The target was the flagellar FliJ protein.

Target sequence: MNPPIRQLDLLLTLRRRDGEKLETELAAKRRLQERYRRNIERLEQLNAASGATAAAGHPALAMNCAGYKSHLAGLKQTQQQDLRLAEADAEVSRGRLEAARRREEQVRQLREALALDWRHQMQRAEQKRTDETAGQAWLRGRGAW

Starting binder sequence: STEEELERLAREGNFDEAKKVMLKNPRKTFSFMANFVVELMEENPELGKKLRDFAEDFFFEVI

The two are predicted to dock like this:
Amino acid sequence: MNPPIRQLDLLLTLRRRDGEKLETELAAKRRLQERYRRNIERLEQLNAASGATAAAGHPALAMNCAGYKSHLAGLKQTQQQDLRLAEADAEVSRGRLEAARRREEQVRQLREALALDWRHQMQRAEQKRTDETAGQAWLRGRGAW
Amino acid sequence: STEEELERLAREGNFDEAKKVMLKNPRKTFSFMANFVVELMEENPELGKKLRDFAEDFFFEVI
């Protein structure tokens, strides 16, 4: 009986589409992580620059810089929290992608094993048919006498 | 028909009963269900994915 290789190929096509969608989703989540990381770095740079201004020794400027620096620290803390959430979300998505690729590979390996086994069965059947034909021709030649 | 019963069971999400029906003629009914996954994925992607997983699991376990 012919193995259902075509049907396995249909399922593999659907598995590939699922993997491509998950790759696109993971890429989007990684871009979000990078945006938060850049924002945090920028906030750190602004805070460092504000410290240099306060070091100029102007008390009224020092008071305004302290309020500004406190605001920057609050913004940075918010971005850090959002980054942690985005990292967890991306890790869930990575796990889904990895599971999808493992399942696709399982189906692919089975499909290839069945295709190889079918080829060997066809080769053995062809060899047996050839041997039987040659044996019958030999017997017919003997019976002709 | 067996095919109509399998479509109904798949649309209901009753894979336990679908498996019992498929075991009577595993390769033919697997081929039917694998083709049906394509149609169901277009109509109801969530259920179509469950049917896909079920059909693959059936193939791994039975065939």

Every structure and binding outcome here was computed, and none was measured.

## Position 34

There was reason to expect weaker binding from changing the binder's alanine 34 to arginine. In helix 3, Ala34 had nestled against the target's Gln7 and Leu11. The variant could not be placed reliably, perhaps because a long, charged side chain did not fit where a methyl group had.

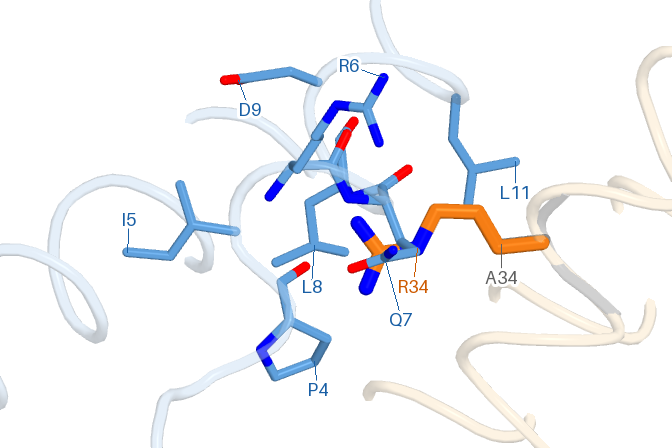
Alanine 34 (gray) to arginine (orange), laid onto the earlier pose, with target residues including Gln7 and Leu11 in blue. Only one of the repeated predictions is pictured each time, with dashes for its possible hydrogen bonds; the text counts only contacts that most of the models share.

## Position 37

Valine 37 to proline left the binder's predicted hold looser than that of the running best, still the starting design. Val37, in helix 3, had rested on the target's Leu11 and Leu14. No dependable pose emerged, and proline, lacking a backbone amide hydrogen, may have disturbed the helix.

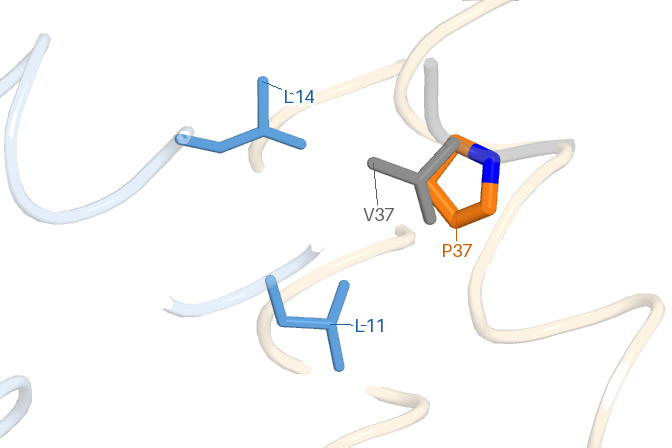
Valine 37 to proline, overlaid on the earlier pose beside target Leu11 and Leu14.

## Position 56

For glutamate 56 to glutamine, predicted affinity was compromised. From helix 4, the binder's Glu56 had formed salt bridges with the target's Arg15 and Arg103 and touched its Val107. Glutamine offered similar size without the charge, which probably explained why its complex was uncertain.

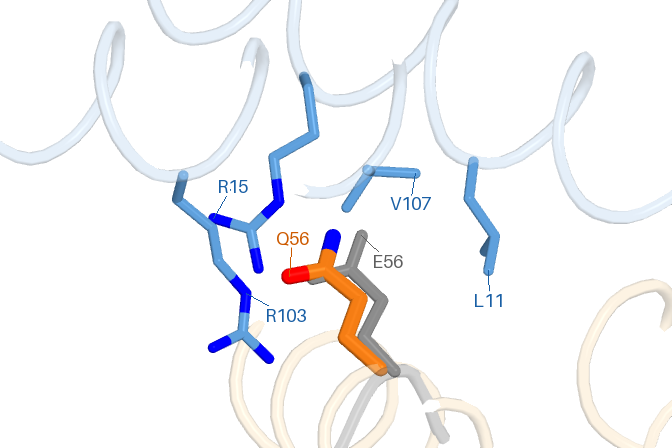
Glutamate 56 to glutamine, on the earlier pose with target Arg15, Arg103 and Val107.

## Position 52

Relative to the running best, arginine 52 to glycine weakened the modelled association. The binder's Arg52 had lain against the target's Arg15 despite their like charges. Glycine gave no trustworthy pose, suggesting that lost packing or a floppier helix 4 outweighed any relief from repulsion.

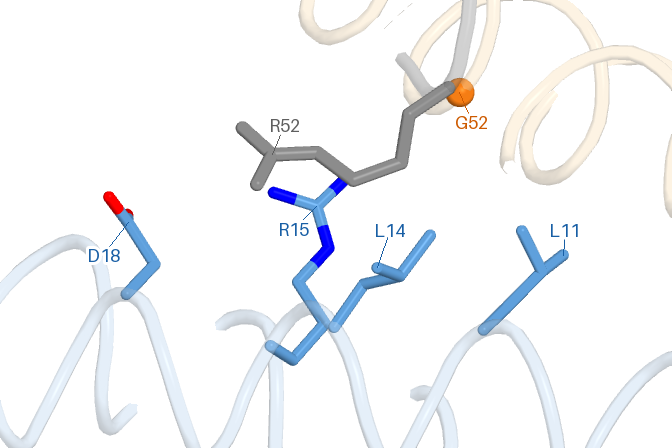
Arginine 52 to glycine, near target Leu14, Arg15 and Asp18.

## Position 35

There was reason to expect far stronger binding from asparagine 35 to aspartate. On binder helix 3, Asn35 had only grazed the target's Gln7 and Leu10. Aspartate, similar in shape but negative, formed a salt bridge with the target's Arg6, a plausible source of the gain. This variant became the running best.

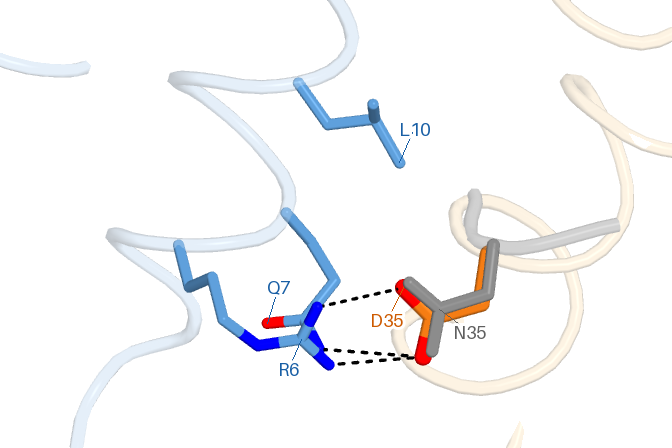
Asparagine 35 to aspartate, with target Arg6, Gln7 and Leu10.

## Position 63

Isoleucine 63 to alanine tightened the predicted hold. At the binder's terminal loop, isoleucine had made no lasting target contact, whereas alanine settled against the target's Leu110. Binder Phe30 also reached target Leu8, and binder Asp53 gained a backbone hydrogen bond with target Arg103. The smaller residue may have allowed closer seating, and it was carried forward with Asp35.

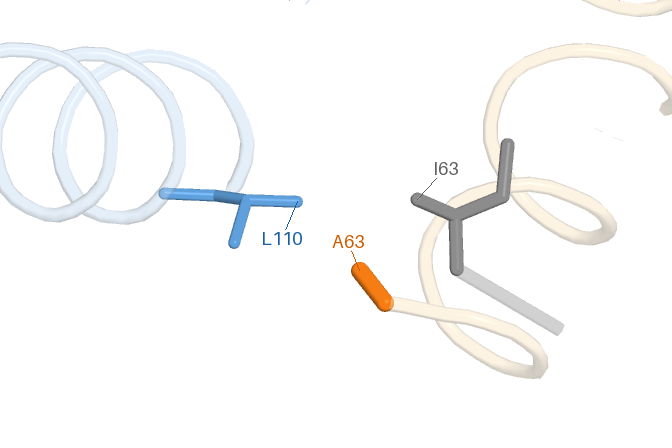
Isoleucine 63 to alanine, beside target Leu110.

## Position 56, asparagine

With glutamate 56 to asparagine, computed affinity was severely compromised. The binder's glutamate had still bridged the target's Arg15 and Arg103. A shorter, neutral amide presumably could neither span that gap nor offset those charges, and no convincing pose appeared.

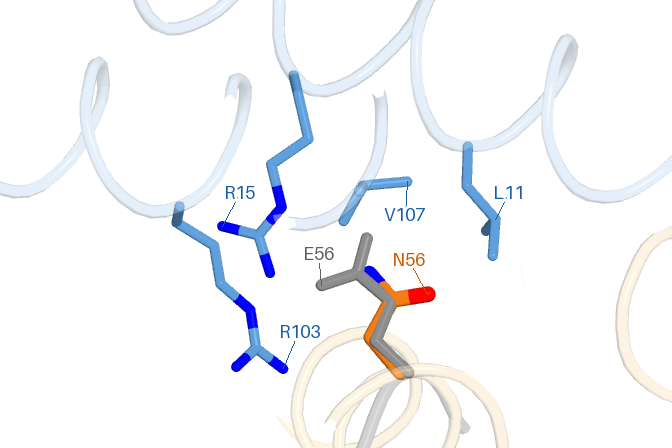
Glutamate 56 to asparagine, on the earlier pose near target Arg15 and Arg103.

## Position 35, valine

Relative to the running best, aspartate 35 to valine greatly weakened the predicted association. In that design's model, binder Asp35 had merely brushed the target's Gln7 and Leu10. With valine the binder moved, bringing this position against the target's Asn39, Arg42 and Leu43. Binder Phe30 lost target Leu8, and binder Arg52 lost contacts it had by then acquired: packing with target Leu14 and a salt bridge with target Asp18. A hydrophobic residue here may have encouraged a poorer placement.

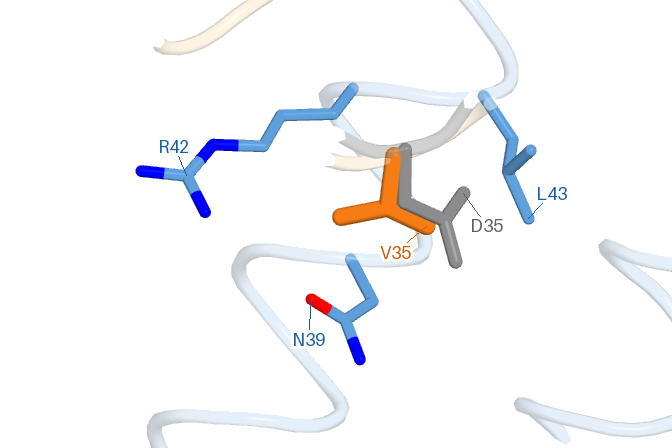
Aspartate 35 to valine, with the old binder laid onto the new pose by target Asn39, Arg42 and Leu43.

## Position 56, glutamine

There was reason to expect far weaker binding when glutamate 56 to glutamine was tried in the binder carrying Asp35 and Ala63. The salt bridges to the target's Arg15 and Arg103 again gave way to an uncertain complex. The gains elsewhere apparently could not replace this charge.

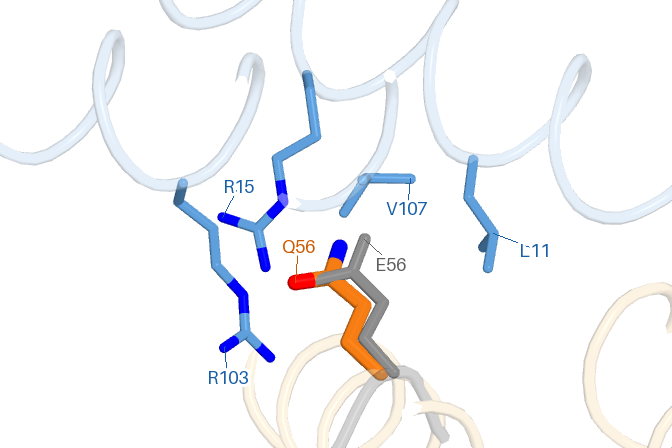
Glutamate 56 to glutamine, overlaid on the earlier pose among target Leu11, Arg15, Arg103 and Val107.

## Position 57

Aspartate 57 to leucine left the expected hold much looser. Asp57, on binder helix 4, had made its own salt bridge with the target's Arg103. Leucine could not pair with that charge, a likely reason the binder found no reliable placement.

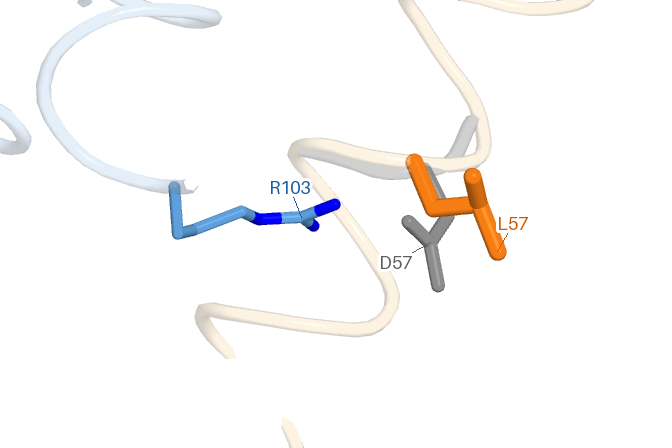
Aspartate 57 to leucine, on the earlier pose beside target Arg103.

## Position 52, serine

Predicted affinity fell sharply with arginine 52 to serine. The binder's arginine had stretched along the target's Leu14 and Arg15 and paired with its Asp18. Serine was probably too short for that packing, had no charge to offer, and left the pose unresolved.

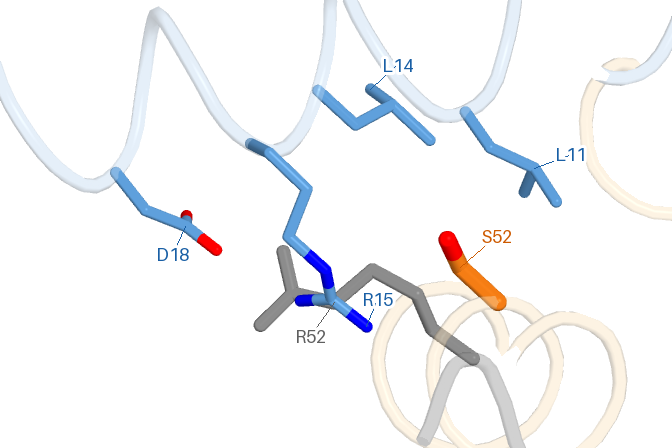
Arginine 52 to serine, with target Leu14, Arg15 and Asp18.

## Position 56, methionine

Against the running best, glutamate 56 to methionine greatly weakened the computed association. Methionine might have suited the target's Val107, but could not reproduce the salt bridges to its Arg15 and Arg103, and no credible pose resulted. Like the amides, it pointed to a need for negative charge.

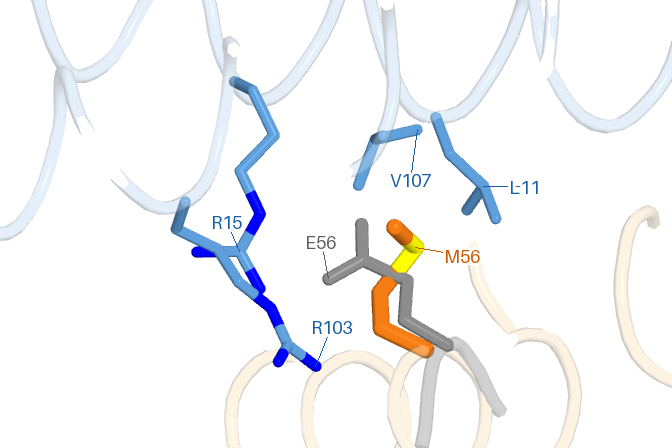
Glutamate 56 to methionine, on the earlier pose with target Arg15, Arg103 and Val107.

## Position 52, glycine

There was reason to expect far weaker binding from arginine 52 to glycine in the updated binder, which again could not be placed with confidence. The penalty exceeded the earlier one, perhaps because arginine now engaged the target's Leu14 and Asp18 as well as its Arg15.

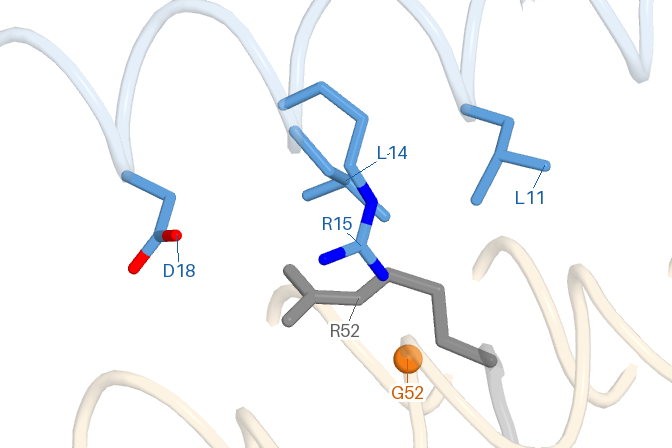
Arginine 52 to glycine, alongside target Leu11, Leu14, Arg15 and Asp18.

## Position 35, asparagine

Returning aspartate 35 to asparagine loosened the predicted hold. Either side chain only skimmed the target's Gln7 and Leu10 in these models, although binder Arg52 lost its contact with target Leu14. The local contacts did not explain the result, but it agreed with the earlier preference for aspartate.

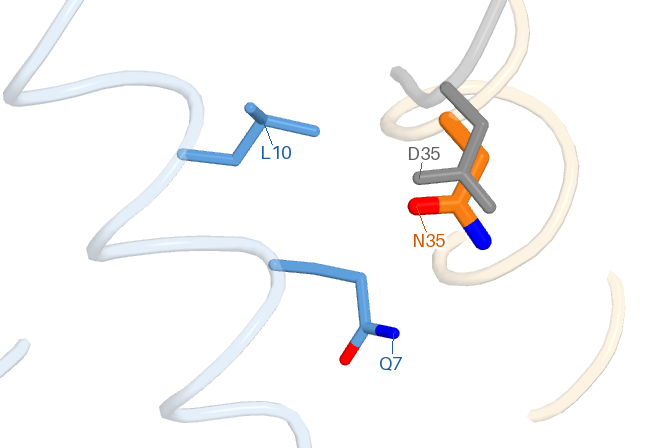
Aspartate 35 to asparagine, near target Gln7 and Leu10.

## Position 52, histidine

For arginine 52 to histidine, modelled affinity was badly compromised. The binder's placement became doubtful. A compact, mostly neutral ring probably could not follow arginine along the target's Leu14 and Arg15 to pair with its Asp18.

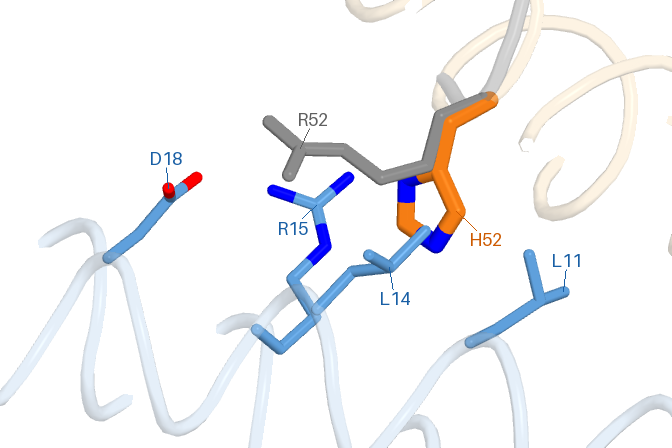
Arginine 52 to histidine, on the earlier pose by target Leu14, Arg15 and Asp18.

## Position 52, lysine

Relative to the running best, arginine 52 to lysine weakened the predicted association by a wide margin. Lysine kept the positive charge yet yielded no secure pose. Charge alone therefore seemed insufficient, and arginine's flat guanidinium group may have been better at combining packing with a bridge to the target's Asp18.

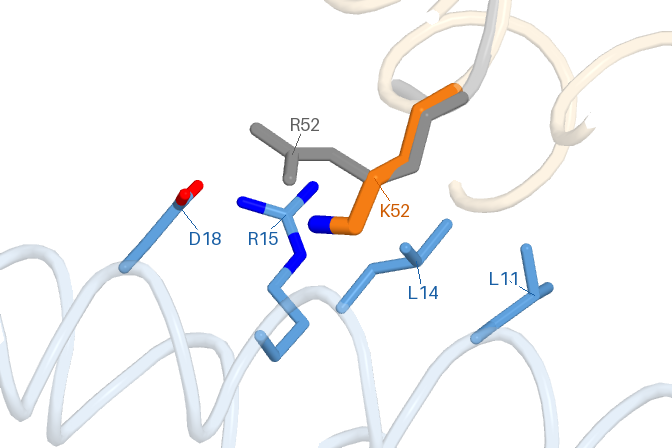
Arginine 52 to lysine, overlaid on the earlier pose with target Leu14, Arg15 and Asp18.

## Position 60

There was reason to expect weaker binding from phenylalanine 60 to tyrosine. On binder helix 4, Phe60 had pressed against the target's Arg103, Gln106, Val107 and Leu110. Tyrosine retained only Leu110, suggesting that its hydroxyl was too bulky or too polar for this spot.

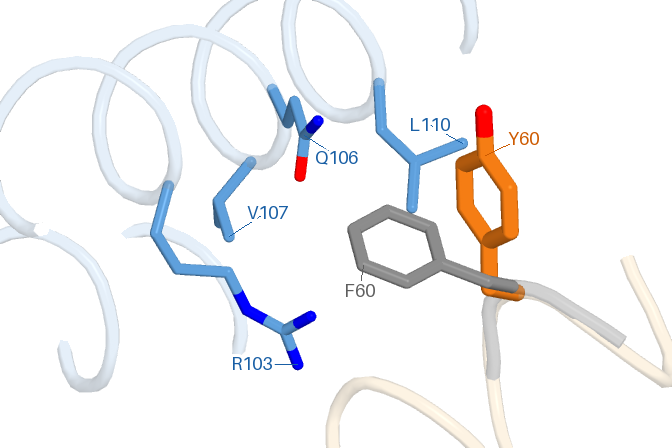
Phenylalanine 60 to tyrosine, among target Arg103, Gln106, Val107 and Leu110.

## Position 59

Phenylalanine 59 to alanine left the predicted hold tighter, and the substitution was kept. Phe59, on binder helix 4, had contacted the target's Pro4, Leu8, Leu110 and Leu114, while alanine scarcely reached Leu8 and Leu110. Binder Phe30, however, gained contact with target Gln7. Removing the ring may have eased crowding, though the contacts did not fully account for the gain.

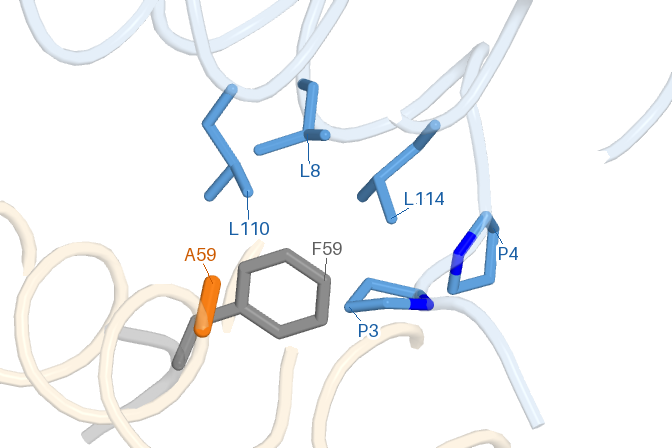
Phenylalanine 59 to alanine, with target Pro4, Leu8, Leu110 and Leu114.

## The resulting design

The overall best combined asparagine 35 to aspartate, isoleucine 63 to alanine and phenylalanine 59 to alanine, and its predicted binding was far better than that of the starting design.

Final binder sequence: STEEELERLAREGNFDEAKKVMLKNPRKTFSFMADFVVELMEENPELGKKLRDFAEDFAFEVA

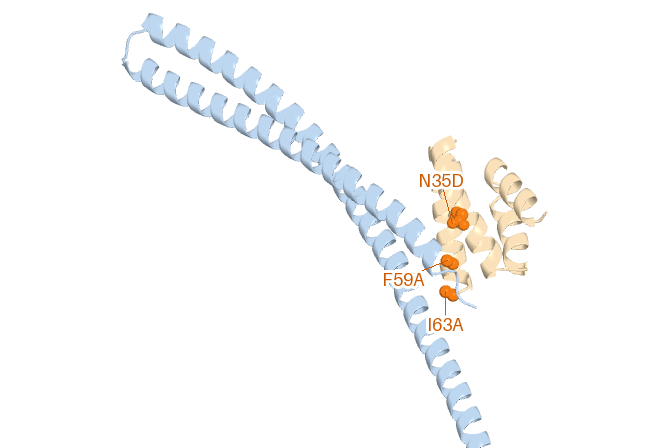
The whole final complex, with the target pale blue, the binder pale orange and the side chains that differ from the start as orange spheres.

In this confidently modelled interface, binder helix 3 laid Arg27, Phe30, Ser31, Ala34, Val37 and Val38 along the target's stretch from Met1 to Leu11. On that helix, the predictions favored a small side chain at 34, a hydrophobic one at 37, and aspartate at 35, which in the final model bridged to the target's Arg6 and hydrogen-bonded to its Gln7.

On binder helix 4, they favored acids facing the target's Arg15 and Arg103: Glu56 and Asp57, joined by the untested Asp53. They also favored arginine specifically at 52, phenylalanine at 60 against the target's Val107 and Leu110, and alanine over the original bulky residues at 59 and 63. The binder changes to avoid, by these predictions, were neutralizing 35, 56 or 57, replacing Arg52 even with lysine, and placing arginine at 34, proline at 37 or tyrosine at 60.